# Mutating a nanobody against molybdopterin converting factor subunit 1

The target is molybdopterin converting factor subunit 1 from an unclassified Acidocella.

Target sequence: MRANAMQVLYFAWLRERIGKSAEELELPPGITTPAGLIAWLRTRGPGYEAAFIEDAKIRCAIDQEFQPLDATLDGAKEIAFFPPMTGG

Starting nanobody, numbered sequentially along the chain: QVQLQESGGGLVQAGGSLRLSCKASGIDVSKAWNTWYRQAPGKERELVALINRAGRALTVDSVKGRFTISRDNVQNTVYLEMNNLKPEDTAVYYCNAVDYLIAREYWGQGTQVTVSS

Computed backbone of the complex, before any changes:
Amino acid sequence: MRANAMQVLYFAWLRERIGKSAEELELPPGITTPAGLIAWLRTRGPGYEAAFIEDAKIRCAIDQEFQPLDATLDGAKEIAFFPPMTGG
Amino acid sequence: QVQLQESGGGLVQAGGSLRLSCKASGIDVSKAWNTWYRQAPGKERELVALINRAGRALTVDSVKGRFTISRDNVQNTVYLEMNNLKPEDTAVYYCNAVDYLIAREYWGQGTQVTVSS
């Protein structure tokens, strides 16, 4: 079950443009960062392309921890994408 | 069946405070991503605040320092504390839960918040 499978969550306008709030994906080999994943997700269809058009407006959390888009996805089970937000 | 039920909305003067509640049943809020969205007249629904499964809470810039999302796992309830309210905060506020294990999203019915100047 763990052969590159990952849960991917989308919030806000990402969710609206993609048409899903969550999905399980099998990632191609060589995708090791959120930035790489975003690039691949853009190729999946117009909704994904529209959602990920501006990297500067994308933030992520890997396994519940907020991370930059160049962080490692190695061993990750979940990633969430959302707009810029601040912690309390 | 899953239900999310908002309460605590109403009319308030600018500078005032409100606390919204989202009582959940049929889903454990501690095992979901919980969010508050709002939709003002003539505008698109927008994300306001989010709290993840680990309890990490975030808000968007427009409400930074004024709104706080929190969760009470014993009461199975998500809250939005709103302080220093402004007329531009007037909207219908919706709570939302995402159970990522089954890829299901649940919405409350919404509660009206009106901030008068």

All structures and outcomes here are computed rather than measured, with each effect judged by comparing the predicted interfaces of two designs.

## CDR2 and the edges of the site

The first variant, L58->A in the binder's CDR2, is predicted to be beneficial. Leucine lies against target F66, F82, M85 and T86, whereas alanine reaches only F66 and M85. Meanwhile binder W33 picks up target F82, binder L50 picks up target F66, and binder R45 is no longer close to the like charge of target R15. Trimming the leucine may let the surrounding interface settle better. This variant becomes the running best.

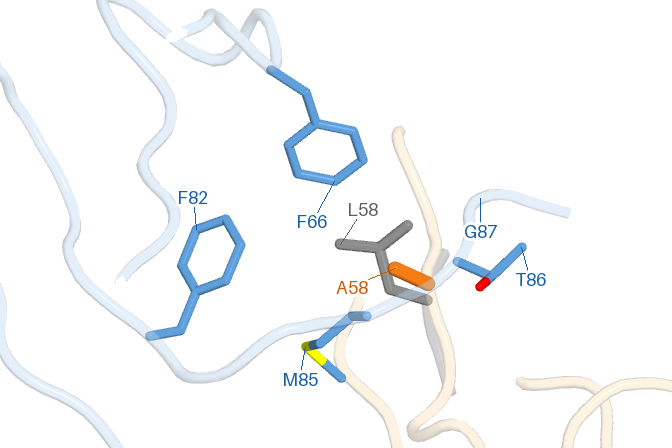
L58->A with the old side chain in gray, the new one in orange, and target F66, F82, M85, T86 and G87 in blue. Each close-up shows one of several predicted models, with close polar atoms joined by dashes; the description keeps to bonds found in a majority of the models.

Combining T35->S in CDR1 with E105->A in CDR3 is predicted to be neutral. Serine only grazes target F11, and alanine gives up the salt bridge to target R15. New packing of binder V98 against target F11, and of binder W107 against target R15, may compensate. The salt bridge looks dispensable in this setting, and the running best is unchanged.

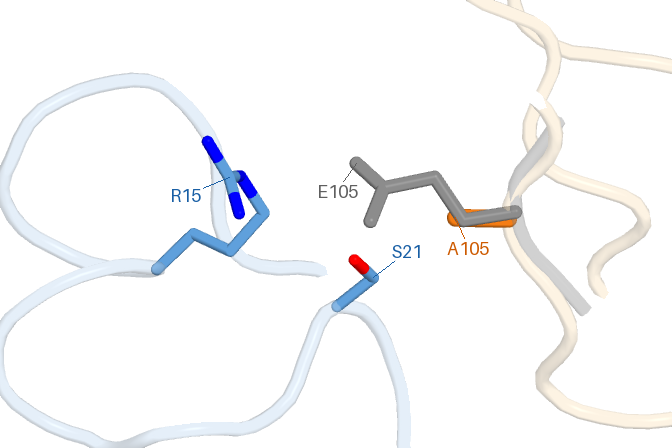
E105->A beside target R15 and S21.

A32->N in CDR1 with A58->K in CDR2 ranks about level with the running best and is not kept. Neither residue at binder position 32 holds a contact. Lysine extends along target F66, M85, T86 and G87 and hydrogen-bonds to the G87 backbone. A long, flexible side chain apparently fits here, although its extra contacts bring no evident gain.

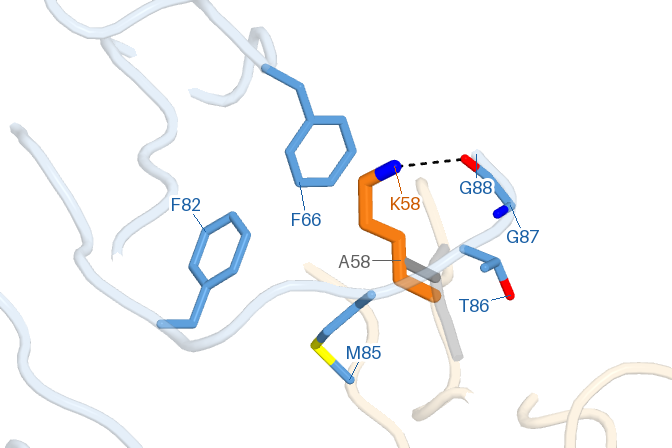
A58->K among target F66, F82 and M85 through G88.

The pair R53->T in CDR2 and Y100->F in CDR3 is predicted to be harmful. Threonine still hydrogen-bonds to target Q64 but cannot replace arginine's salt bridge to target E78. Phenylalanine rests on target L9, where tyrosine touches target Q7 and E78. Both mutations withdraw a contact from the same acidic residue, so either could be responsible.

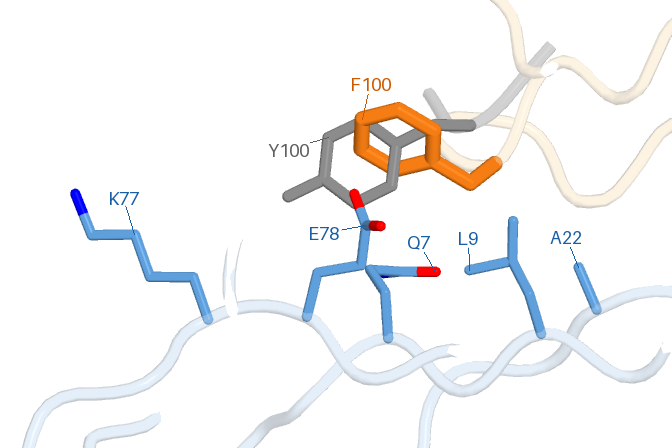
Y100->F near target Q7, L9, A22, K77 and E78.

Together, N52->T in CDR2 and E105->P in CDR3 are predicted to destabilize the complex. Asparagine packs against target Q64 and hydrogen-bonds to its backbone; threonine offers a different hydrogen bond to that residue without the packing. Proline loses the salt bridge to target R15, and binder A103 leaves target A22. Since losing that bridge is tolerated in the alanine variant, the altered bond at position 52 or proline's constraint on the backbone is the likelier cause.

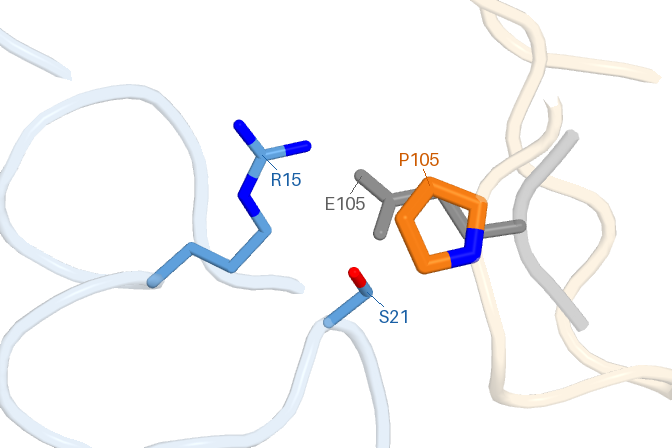
E105->P beside target R15 and S21.

## The hydrophobic center and its neighboring loop

On its own, L50->I in CDR2 ranks lower than the running best. Leucine sits among target F66, F82 and M85. Isoleucine keeps the methionine but trades those two rings for target F11. The side chains are equal in size and similarly hydrophobic, which points to shape: branching nearer the backbone seems to suit this patch less well.

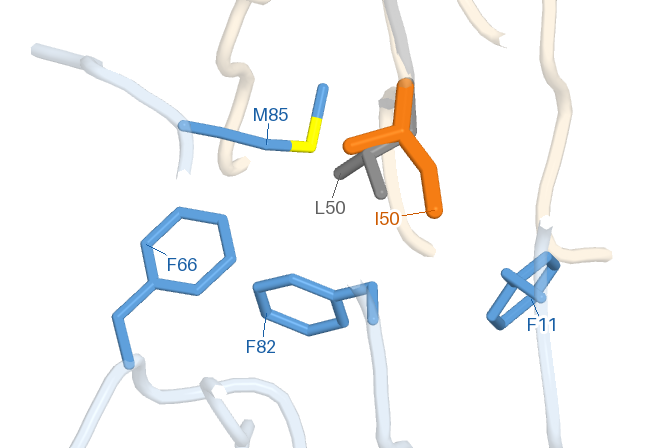
L50->I among target F11, F66, F82 and M85.

Two CDR2 mutations, N52->V and A57->V, are jointly predicted to be deleterious. Binder V52 touches target Q64 and F66, but its side chain cannot hydrogen-bond to the Q64 backbone. At binder position 57, the main-chain bond to target G88 disappears, leaving only glancing contacts, and binder W33 also loses target F82. A new backbone bond from binder A54 to target Q64 and some added packing apparently do not cover these losses.

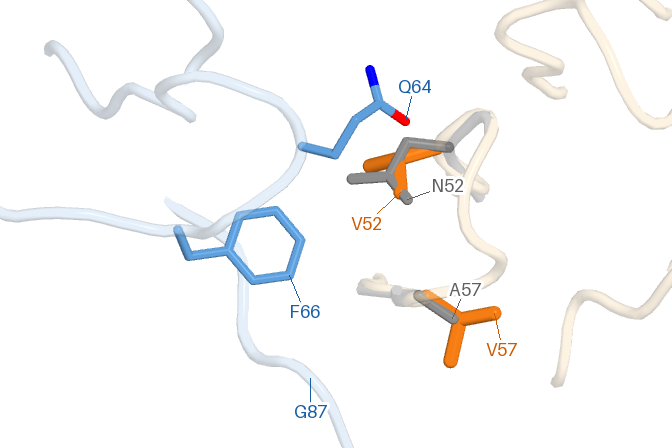
N52->V and A57->V with target Q64, F66 and G87.

W33->T in CDR1 with Y100->L in CDR3 ranks far lower. The tryptophan spans target L9, F11, A61, Q64, A80 and F82 and hydrogen-bonds to target E78; threonine retains only F11. Binder L50 also shifts from target F66 and F82 toward F11, while the new L100 touches target L9 and E78. Removing the broad indole from the target's sheet is probably the main cost, though the pair does not isolate it.

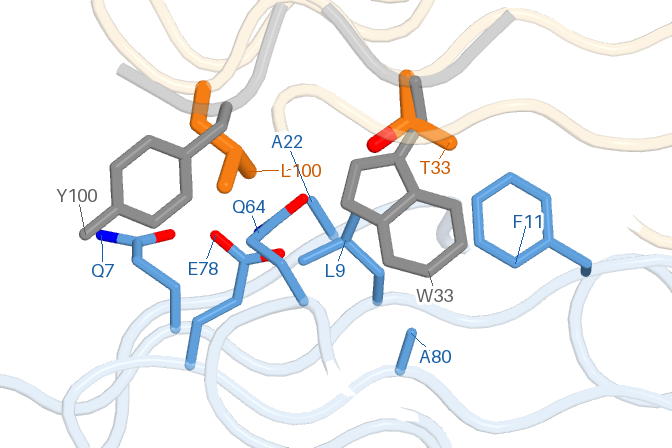
W33->T and Y100->L with target Q7, L9, F11, A22, Q64, E78 and A80.

The single CDR2 mutation L50->F is predicted to be harmful. Phenylalanine meets the same target residues as leucine, F66, F82 and M85, so the local contacts do not explain the result. Elsewhere binder T35 loses target F11 and binder W107 gains target R15, suggesting that the larger ring nudges the fit. Leucine stays.

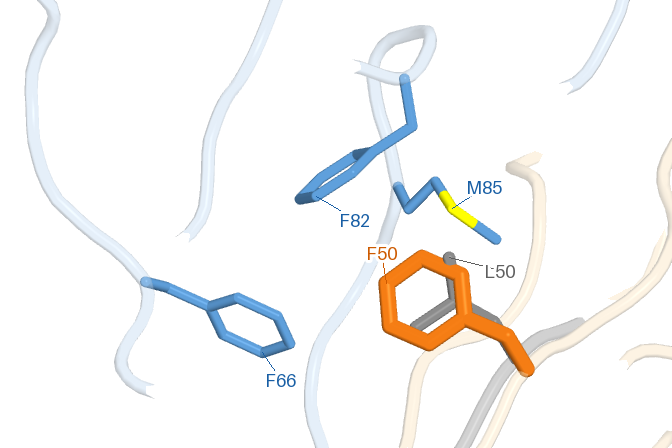
L50->F against target F66, F82 and M85.

## CDR3 and the polar rim

A57->T in CDR2 with E105->D in CDR3 is predicted to stabilize the complex. Threonine preserves the main-chain bond to target G88. The shorter aspartate keeps the salt bridge to R15 on the target's helix and adds a backbone hydrogen bond to target S21. Binder W33 gains a hydrogen bond to target Q64, and binder V98 meets target F11. The local change is clearer at position 105, but the gain belongs to the pair, and both enter the running best.

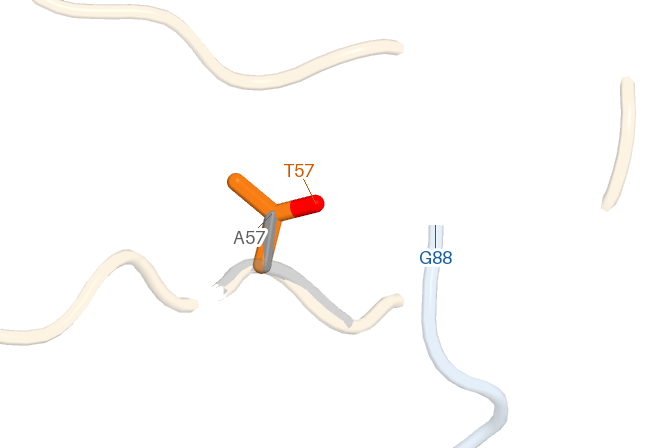
A57->T beside target G88.

Within CDR3, the combination of Y100->S and I102->R is predicted to be helpful. Serine maintains tyrosine's contacts with target Q7 and L9 and adds a hydrogen bond to target E78, perhaps because its hydroxyl sits closer to the backbone. Binder position 102 has no consistent partner before or after, though an indirect effect of arginine cannot be excluded. Both mutations are carried forward.

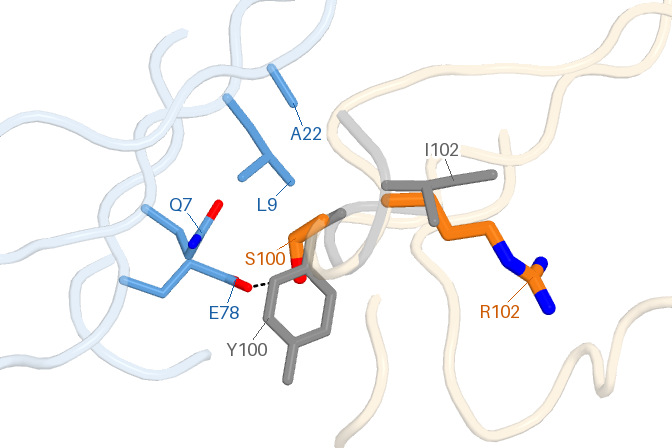
Y100->S and I102->R with target Q7, L9, A22 and E78.

A variant carrying N52->Q in CDR2 and D105->Y in CDR3 is predicted to be strongly deleterious. Glutamine, one methylene longer than asparagine, still touches target Q64 but misses its backbone. Tyrosine lies on target K20 and S21, giving up both the salt bridge to target R15 and the hydrogen bond to S21. Binder W33 also loses target A61, F82 and its bond to Q64, so the disturbance seems to spread from the rim to the center.

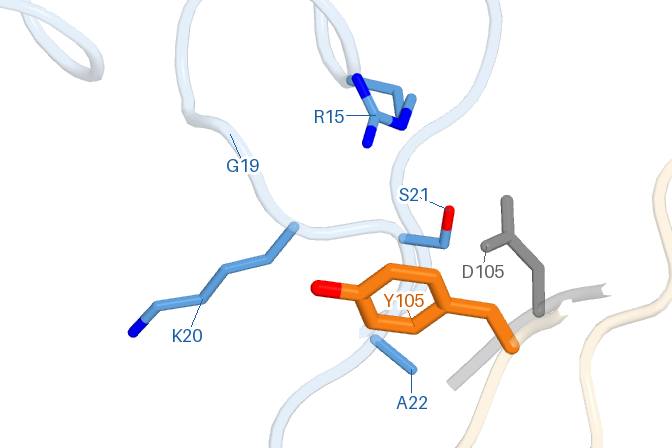
D105->Y near target R15 and G19 through A22.

R53->Q in CDR2, paired with the CDR3 reversal S100->Y, ranks far lower than the running best. Glutamine keeps the backbone bond to target Q64 but has no charge to pair with target E78. Tyrosine loses serine's hydrogen bond to that same glutamate and only brushes the nearby surface. Taking two polar partners from one carboxylate may account for the size of the drop.

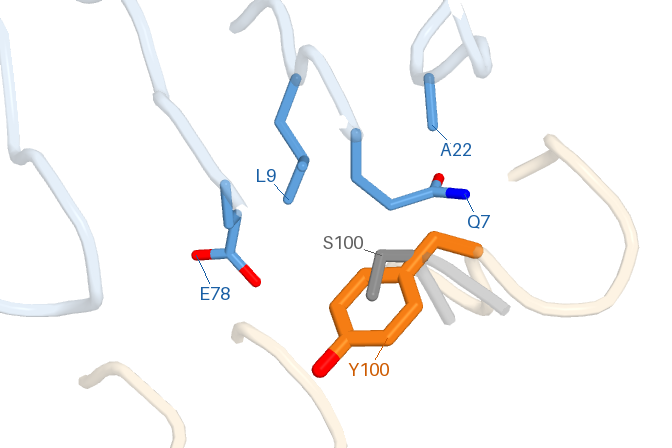
S100->Y near target Q7, L9, A22 and E78.

## CDR2 along the target's loops, and the CDR3 flank

Made alone, R53->H is predicted to destabilize the complex. Histidine packs against target Q64 and hydrogen-bonds to it, but the salt bridge to target E78 is gone, as is the bond from binder W33 to target Q64. This isolates position 53 and suggests that arginine's reach and positive charge matter more than another local hydrogen bond.

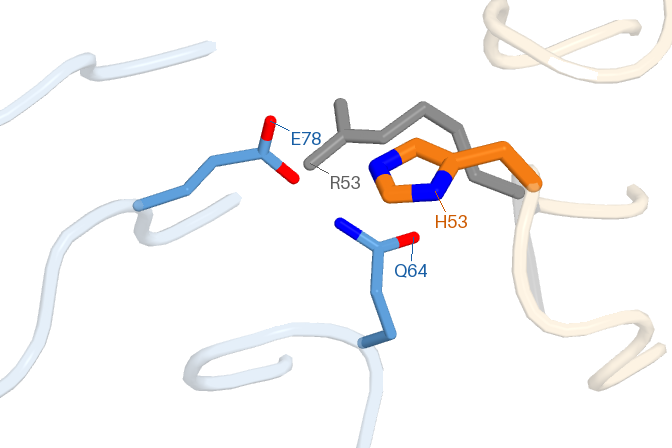
R53->H with target Q64 and E78.

Introducing two tyrosines in CDR2, R56->Y and A58->Y, is predicted to be very harmful. Binder Y56 touches target Q64 and E65 but forfeits arginine's salt bridge to E65 and its packing with target F66. Binder Y58 spreads over target F66, M85, T86 and G87, while binder L50 loses target F66 and F82. The missing charge, crowding by a rigid ring, or both could be to blame.

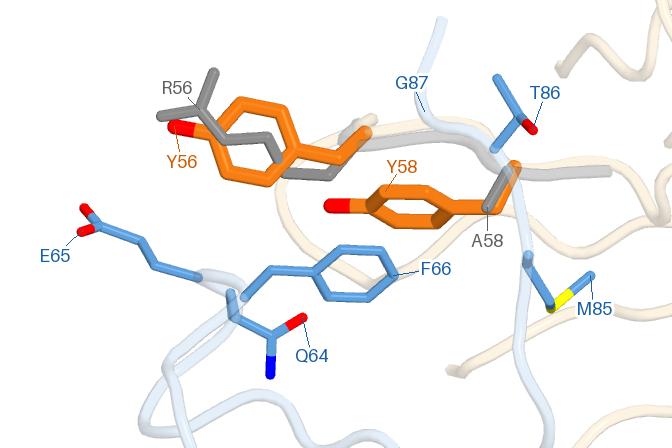
R56->Y and A58->Y with target Q64 through F66 and M85 through G87.

D28->I in CDR1 with T57->A in CDR2 is predicted to be harmless, and the running best stays as it is. Binder position 28 has no lasting contact either way, and alanine makes the same main-chain bond to target G88 as threonine. This hints that the earlier gain from A57->T and E105->D owes more to the aspartate.

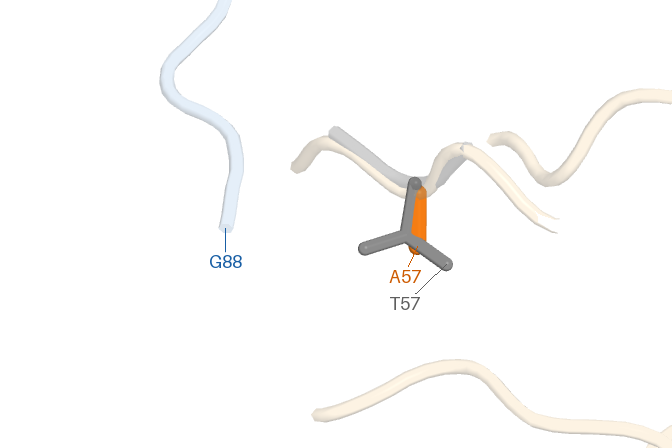
T57->A beside target G88.

With R53->L in CDR2 and D105->L in CDR3, the design ranks lower. Binder L53 still touches target Q64, and binder L105 lies on target R15 and S21, but the salt bridges to target E78 and R15 both vanish. Binder W33 also loses target F82 and its hydrogen bond to Q64. Nonpolar contact seems a poor substitute for this pair of charges.

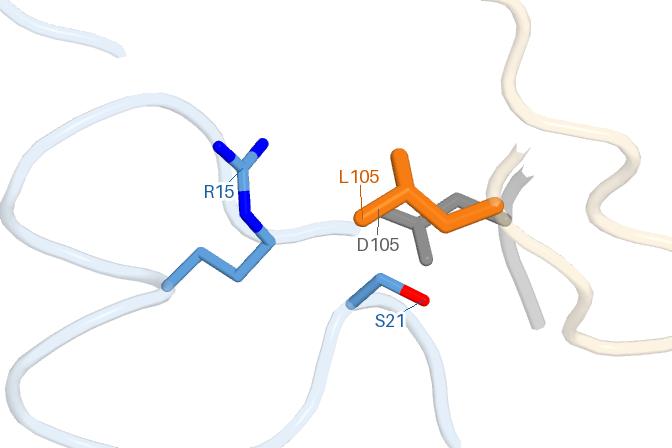
D105->L beside target R15 and S21.

T59->S in CDR2 with A103->I in CDR3 is predicted to be neutral. Serine retains the bond to target T86, which runs from backbone to backbone and needs no particular side-chain group. Isoleucine extends alanine's contact with target A22 to E23, while binder S100 loses target L9. These shifts may be minor or may cancel, and neither mutation is kept.

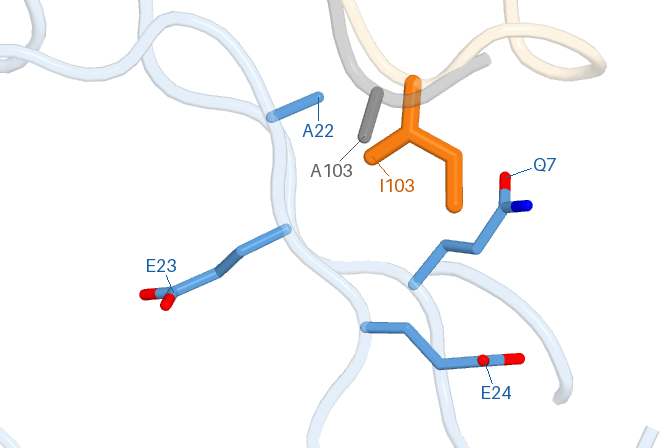
A103->I near target Q7, A22, E23 and E24.

## The interface as a whole

The overall best design carries A57->T, L58->A, Y100->S, I102->R and E105->D. It ranks far higher than the starting nanobody, and its interface is predicted with confidence.

Final sequence: QVQLQESGGGLVQAGGSLRLSCKASGIDVSKAWNTWYRQAPGKERELVALINRAGRTATVDSVKGRFTISRDNVQNTVYLEMNNLKPEDTAVYYCNAVDSLRARDYWGQGTQVTVSS

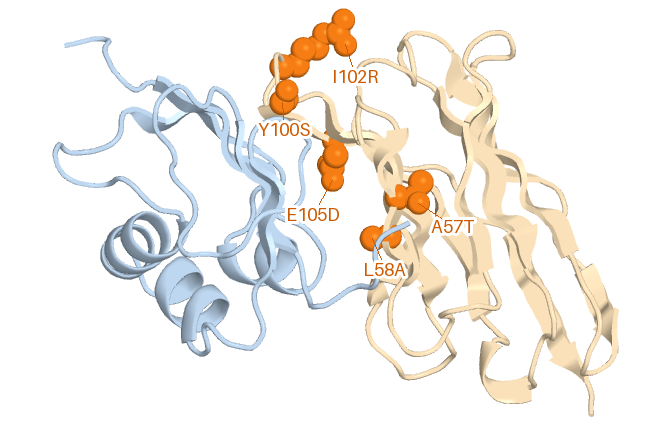
The final complex, with the target in pale blue, the binder in pale orange, and side chains that differ from the start as orange spheres.

The predictions favor a binder with a closely fitted hydrophobic center. Binder W33 supplies a broad aromatic surface over target L9, F11, A61, A80 and F82. Binder position 50 prefers leucine to isoleucine or phenylalanine against target F66, F82 and M85. Next to it, alanine at position 58 outranks leucine, and lysine appears tolerated. Framework residues Y37 and L47 of the binder also contact the target, but their importance is untested.

Around that center, the predictions favor well-placed polar groups. The clearest case is binder R53, which pairs with target E78. Support for the others comes from paired mutations: binder N52 for the backbone of target Q64, binder R56 for target E65, a small hydroxyl at binder position 100 for target E78, and binder D105 for target R15 and S21. Binder positions 57 and 59 hold the target's tail through their main chains and accept alanine or threonine, and serine or threonine, respectively.

The changes to avoid, on these predictions, are shrinking binder W33, reshaping L50, replacing N52 or R53, and trading the rim's charges or backbone hydrogen bonds for bulky aromatic or nonpolar contacts.